A methionine near the start of a helix lay at the centre of the binding site on this target, an HPr domain-containing protein from Alphaproteobacteria. The starting binder was a helical minibinder of 69 residues. All structures and effects on binding described here were computed, and none has been tested by experiment.

The target sequence was: MSDTQPTGSPNAQGADGPLTRELQIVNKKGLHARASAKFVQCVERFQSQVTVTRANETVGGTSIMGLMMLAAAPGTTITVVAKGKDAAQAMDAIAALVSGRFGEEE

The starting binder was: NEAEERAAAERADLGTLPGRMIRFRYYVRKSIRIVARHLRETGDVEETATIARLLLRDGRPAYRELLLQ

Predicted starting complex, target first:
């Protein structure tokens, strides 16, 4: 891999080190079936391992049942950890998905 | 009840066949409820099928171990 990367990315932290972000759930239904499916599909576009934690329970970012069972309601915060060669890109995509209400109107 | 089912599944000894069976049965029952509710609430057959496929994939390792396929 030899691509030149632009400078100025907001969170270009260590290449393989786990990246951690706290993301607030902002869609009305939270991590219900549709949102969880979109989360899984987003994570699967990347080659990084993703975990999600809420209330001391950690699940894999590709486990739709795990995500739904976190029961993350609107206003709550999930902690996302991404580790791998494209962890920064994965995290950016996940954050955009969550802040964009998983594509839901509300 | 469902709370007892979840607790038993969480305590299940996944190193044993009976424990894996308990976890698998809980997963199947929960998955059916999720799929049925989403179809009932939205009527969206394609999205419901996507959710069902992801749920089936989630359970696939335990399913294969129990049924050898």
């Amino acid at each position: 891999m030899s691509d030149t990367q632009p400078t100025g990315s907001p969170n270009a932290q260590g290449a393989d080190g786990p990246l951690t972000r706290e993301l607030q759930i902002v869609n009305k239904k939270g991590l219900h079936a549709r949102a969880s499916a979109k989360f899984v599909q987003c994570v699967e576009r990347f080659q990084s391992q993703v975990t999600v934690t809420r209330a001391n329970e950690t699940v894999g970012g590709t486990s739709i049942m795990g995500l739904m069972m976190l029961a993350a309601a609107p206003g709550t915060t999930i902690t996302v950890v991404a580790k791998g060669k494209d962890a920064a890109q994965a995290m950016d995509a996940i954050a955009a998905l969550v802040s964009g209400r998983f594509g839901e109107e509300e | 009840n469902e709370a007892e089912e979840r607790a038993a599944a969480e305590r299940a000894d996944l190193g044993t066949l009976p424990g894996r069976m308990i976890r698998f049965r809980y997963y199947v029952r929960k998955s059916i409820r999720i799929v049925a509710r989403h179809l009932r609430e939205t009527g969206d057959v394609e999205e419901t099928a996507t959710i069902a496929r992801l749920l089936l994939r989630d359970g696939r390792p335990a399913y294969r171990e129990l049924l050898l396929q």

That methionine, Met65, formed a nonpolar patch with Ile64, Met68 and Met69. Ser63 lay in the preceding loop, and a second target helix supplied Ala33, Arg34, Ala37, Val40 and Glu44. The binder met this surface mainly with its second and third helices. Each mutant was made from, and compared with, the best design so far.

The first mutation, L55A, shortened a third-helix leucine that rested against the target's Ile64 and Met65. The model predicted that, should it be adopted, the target would be held more weakly. Alanine still reached Met65 but lost Ile64, probably leaving the patch less well covered.

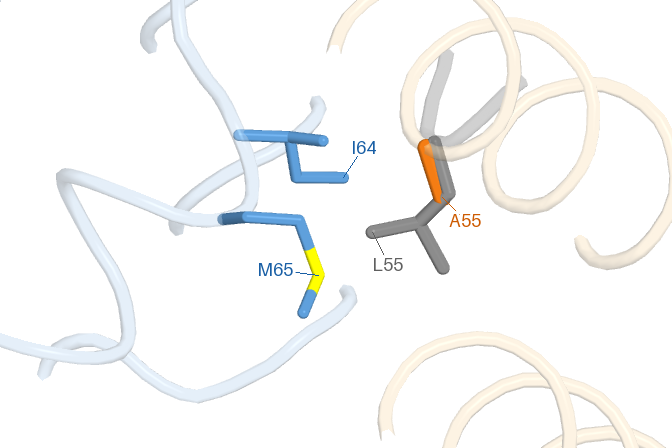
L55A beside the target's Ile64 and Met65, with the old side chain gray, the new one orange and target residues blue. Only one of the repeated predictions is pictured each time, with dashes for its possible hydrogen bonds; a bond that most other predictions lack is treated as absent in the text.

The next mutant combined R6Y, I34V and D58N. In the binder, Arg6 had paired with the target's Glu57 and touched Met69, Ile34 had covered Met65 and Met68, and Asp58 had hydrogen-bonded to Ser63 and the backbone of Ile64 and Met65. Predicted affinity stood below that of the best design so far. Asn58 kept those hydrogen bonds, but Tyr6 lost the salt bridge, and both Val34 and the unchanged Leu55 lost Met65. Thinner packing or the missing charge at position 58 may have been responsible.

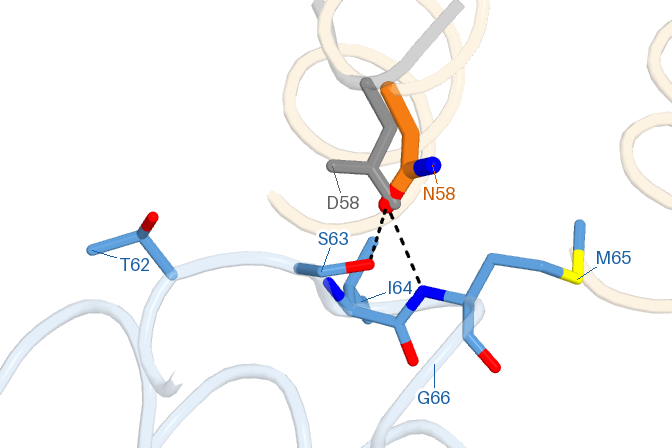
D58N with target residues Thr62 to Gly66.

E47V, T50N and D58H together replaced the glutamate paired with the target's Arg34, a threonine grazing its Gln41, and the hydrogen-bonding aspartate. This binder was expected to stick less well. It took a different pose in which none of the new residues held steady contact, plausibly because two polar anchors had gone at once.

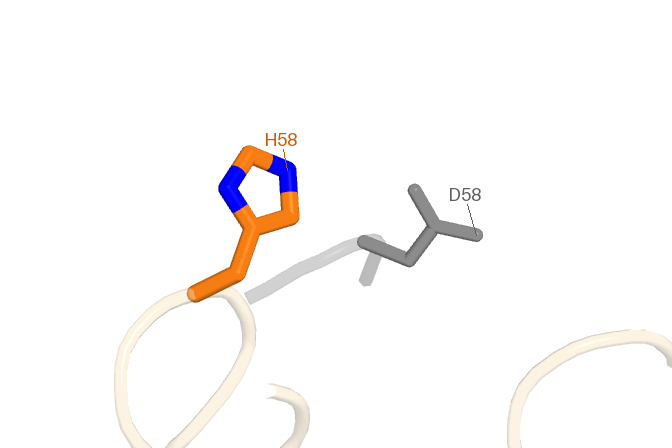
D58H, with the old binder laid onto the new pose and no target residue near enough to draw.

Y26A, I34Y and H38Y altered second-helix residues that lay, respectively, against the target's Met69, its Met65 and Met68, and its Arg34. Swapped in together, they greatly impaired modelled binding. Ala26 lost Met69, while both new tyrosines kept their predecessors' partners. Lost packing or awkward bulk could have contributed, but the contacts did not explain so large a drop.

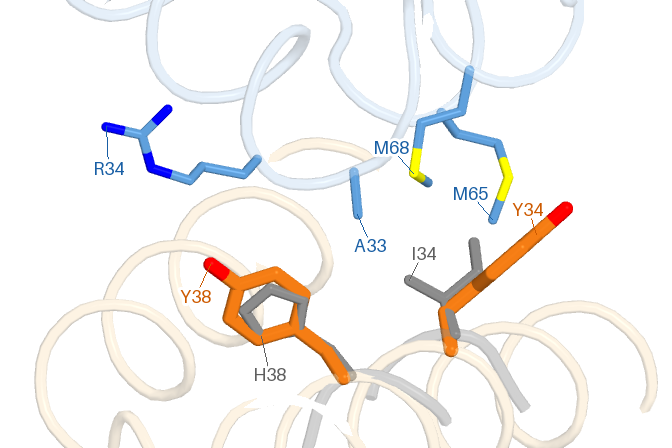
I34Y and H38Y with the target's Ala33, Arg34, Met65 and Met68.

S31I replaced a second-helix serine that only brushed the target's Met65. With it, the target was predicted to be held about equally tightly. Isoleucine made equally marginal contact, suggesting that added hydrophobicity had little to work with here.

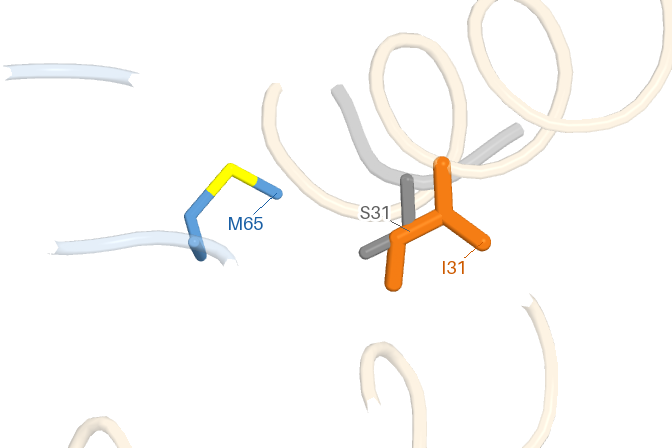
S31I beside the target's Met65.

E47Y, R57Y and D58Y placed tyrosines at the binder's salt bridges to Arg34 and Glu44 and at its hydrogen bonds around Ser63. Computed affinity fell far below that of the best design so far. No reliable pose emerged, probably because bulky neutral rings could not replace the charged groups.

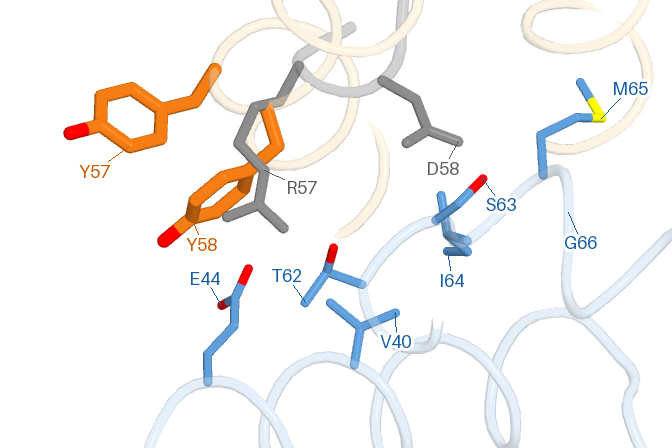
D58Y and R57Y laid onto the earlier pose, with the target's Val40, Glu44 and Thr62 to Gly66.

Y27V removed a second-helix ring that leaned on the target's Met65. The mutant was expected to stick about as well as the best design so far. Valine scarcely reached the methionine, so the ring's contact seemed dispensable.

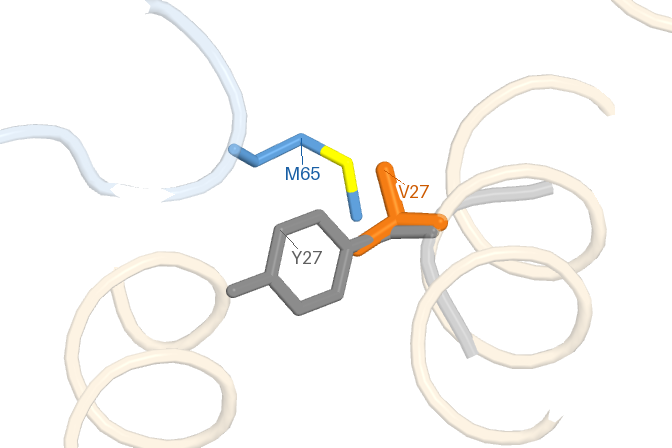
Y27V beside the target's Met65.

R6K, I51F and D58E changed the arginine paired with the target's Glu57, an isoleucine nestled against its Ala33 and Ile64, and the aspartate at Ser63. Together they severely impaired predicted binding, and the binder could not be placed with confidence. Although the charges were conserved, phenylalanine may have been too bulky, or glutamate too long for the backbone hydrogen bonds.

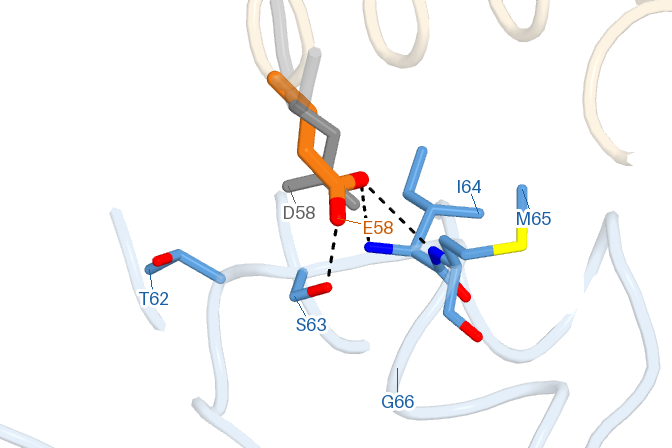
D58E with target residues Thr62 to Gly66.

S31K, I51L and L55K acted on the binder's marginal serine and on two residues covering the target's Ile64. Were they adopted, the model indicated, the target would be held far more weakly. The pose changed, Leu51 lost steady contact, and Lys55 touched only Met65, which Lys31 merely skimmed. Charged side chains were probably ill suited to this nonpolar surface, though the reshaping at position 51 may also have mattered.

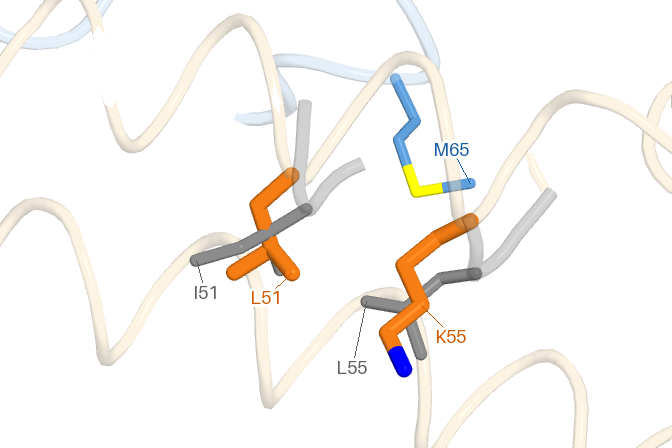
L55K and I51L near the target's Met65, with the old binder laid onto the new pose.

E47R alone reversed the charge of the third-helix residue paired with the target's Arg34. Predicted affinity stood far below that of the best design so far, and no dependable pose was found. An attraction had presumably become a repulsion between arginines.

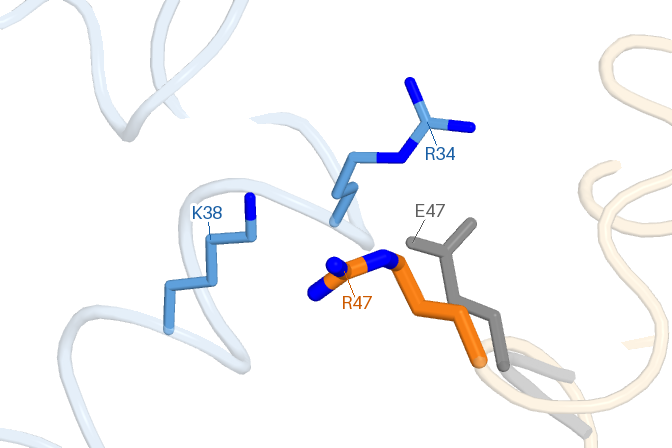
E47R laid onto the earlier pose, with the target's Arg34 and Lys38.

R6H replaced the first-helix arginine that reached the target's Glu57 and Met69. This binder was expected to stick about equally well. Histidine lost the salt bridge and only grazed Met69, implying that this peripheral pairing contributed little.

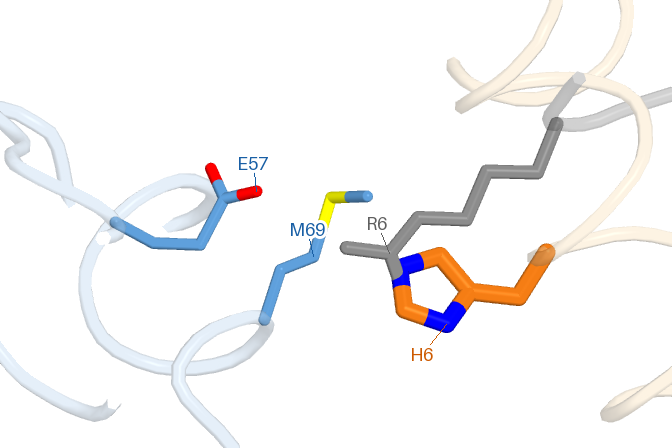
R6H with the target's Glu57 and Met69.

G59L changed a third-helix glycine that had no steady contact with the target. It boosted modelled binding and was carried forward in the new best design so far. Leu59 made no steady contact either, but neighbouring Asp58 now also pressed against Met65. Since leucine favors a helix more than glycine does, it may have steadied the segment presenting that aspartate.

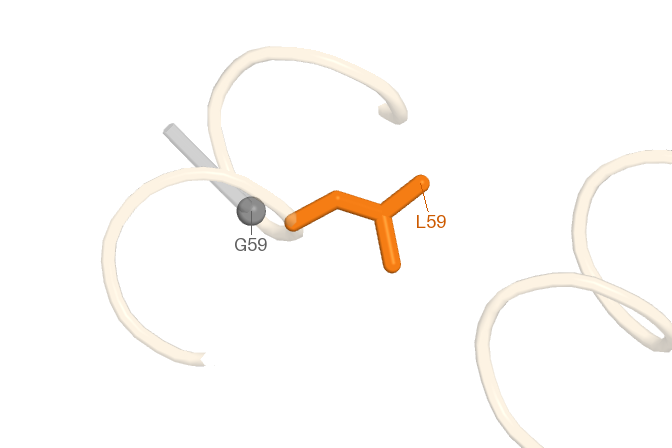
G59L, with no target residue near enough to draw.

E41D, E47H and L55R altered a second-helix glutamate without steady target contact, the partner of the target's Arg34, and the leucine over Ile64 and Met65. With these mutations, the target was predicted to be held far more weakly. The pose was left uncertain, consistent with losing a salt bridge while forcing a charge onto the nonpolar patch.

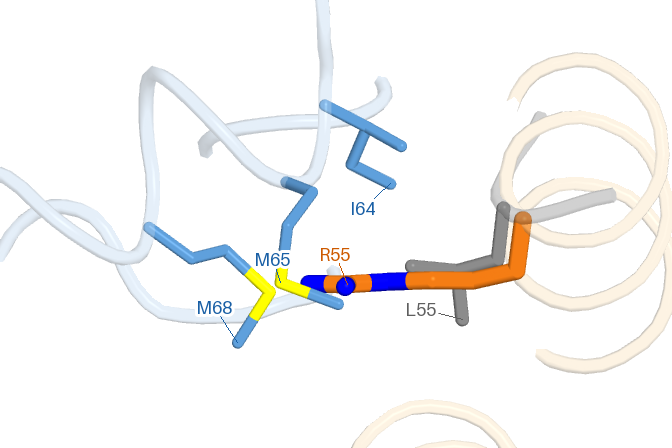
L55R laid onto the earlier pose, with the target's Ile64, Met65 and Met68.

R6M, L54M and D58Y replaced an arginine by then hydrogen-bonded to the target's Met69 backbone, a leucine against its Ala37, Val40 and Ile64, and the aspartate at Ser63. Computed affinity stood far below that of the best design so far. Met6 lost contact, whereas Met54 kept the leucine's partners and added Gln41. Tyr58 touched Met65 but made none of the aspartate's hydrogen bonds, and the binder's Arg57 lost one to the Thr62 backbone. Those polar losses were the likeliest cause.

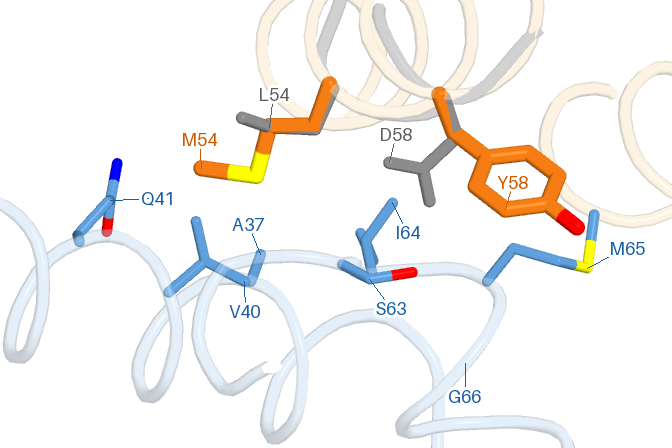
L54M and D58Y with the target's Ala37, Val40, Gln41 and Ser63 to Gly66.

P18A, Y27L and P61N exchanged two helical prolines, neither in steady contact with the target, and the tyrosine against Met65. This binder was expected to stick better than the best design so far, and all three mutations were carried forward. Leu27 kept Met65, the other two gained no partner, and the binder's Arg6 and Lys30 no longer packed against Met69. The contacts did not explain the gain; removing prolines may have made the helices more regular, but no mutation was tested alone.

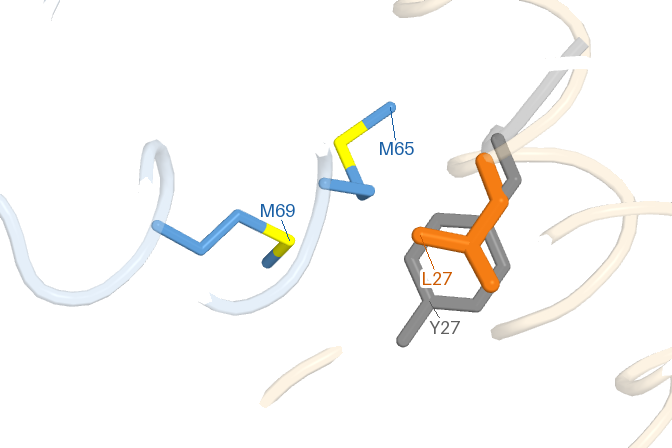
Y27L with the target's Met65 and Met69.

R6K, E47Y and L54N changed an arginine now just skimming the target's Met69, the glutamate at Arg34, and the leucine against Ala37, Val40 and Ile64. Swapped in, they greatly impaired predicted binding. The pose shifted: Lys6 made no steady contact, Tyr47 met Gln41, and Asn54 hydrogen-bonded to the Thr62 and Ile64 backbone but left Ala37 and Val40. The binder's Glu41 took over Arg34, while its Lys30 and Ile34 slid off Met65. The new polar contacts apparently could not repay the disrupted packing and the loss of Glu47.

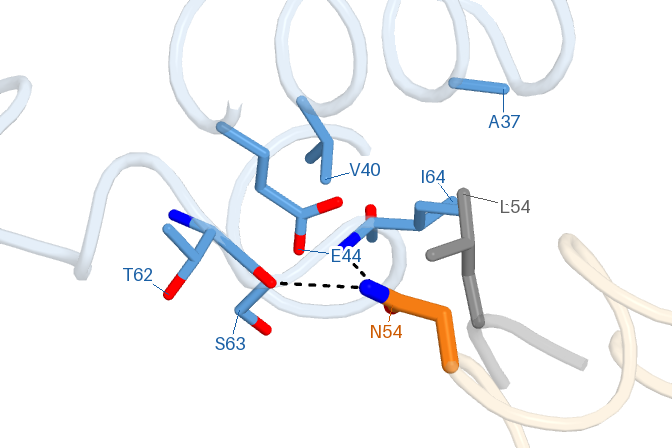
L54N with the target's Ala37, Val40, Glu44 and Thr62 to Ile64.

R6K was also tried alone, replacing the same lightly engaged arginine. The target was predicted to be held about equally tightly, and the mutation was not kept. Lysine made no steady contact, suggesting that the preceding mutant had suffered from its other mutations.

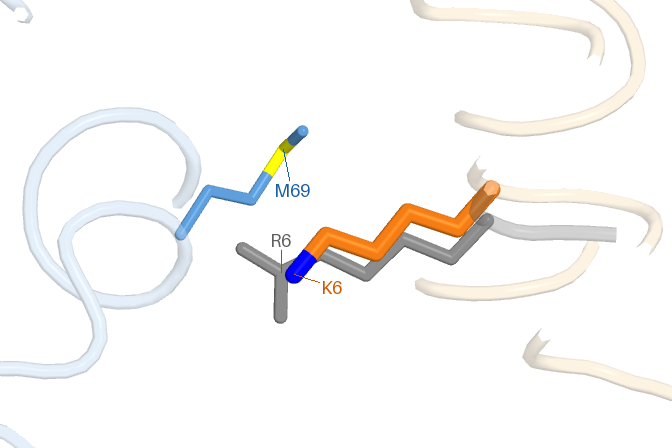
R6K near the target's Met69.

The best design overall carried P18A, Y27L, G59L and P61N. Its modelled interface was confident, and it was predicted to bind far better than the starting binder.

Its sequence was: NEAEERAAAERADLGTLAGRMIRFRYLVRKSIRIVARHLRETGDVEETATIARLLLRDLRNAYRELLLQ

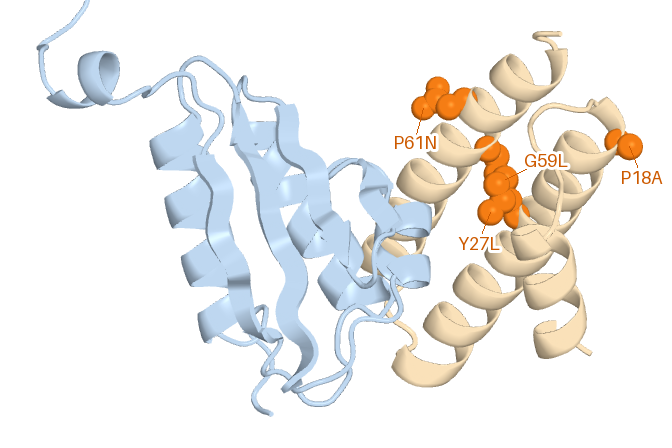
The final complex, with the target pale blue, the binder pale orange and side chains that differ from the start as orange spheres.

The predictions favored a nonpolar core bordered by well-placed charges. Binder Ile51, Leu54 and Leu55 covered the target's Ile64 and its surroundings, while Leu27, Lys30, Ile34 and Leu55 met Met65. Glu47 supplied a negative charge for Arg34, with His38 alongside, and Arg57 a positive one for Glu44. Asp58 offered a short hydrogen-bonding side chain to Ser63 and the adjoining backbone; every mutant replacing it fared worse, although each carried other mutations. Positions 6, 27 and 31 tolerated some variation, and both gains involved replacing glycine or proline in the helices away from direct contact. The predictions argued against a positive charge at position 47 and a small residue at 55 and, less directly, against charged or polar residues in the core and bulky rings at 58.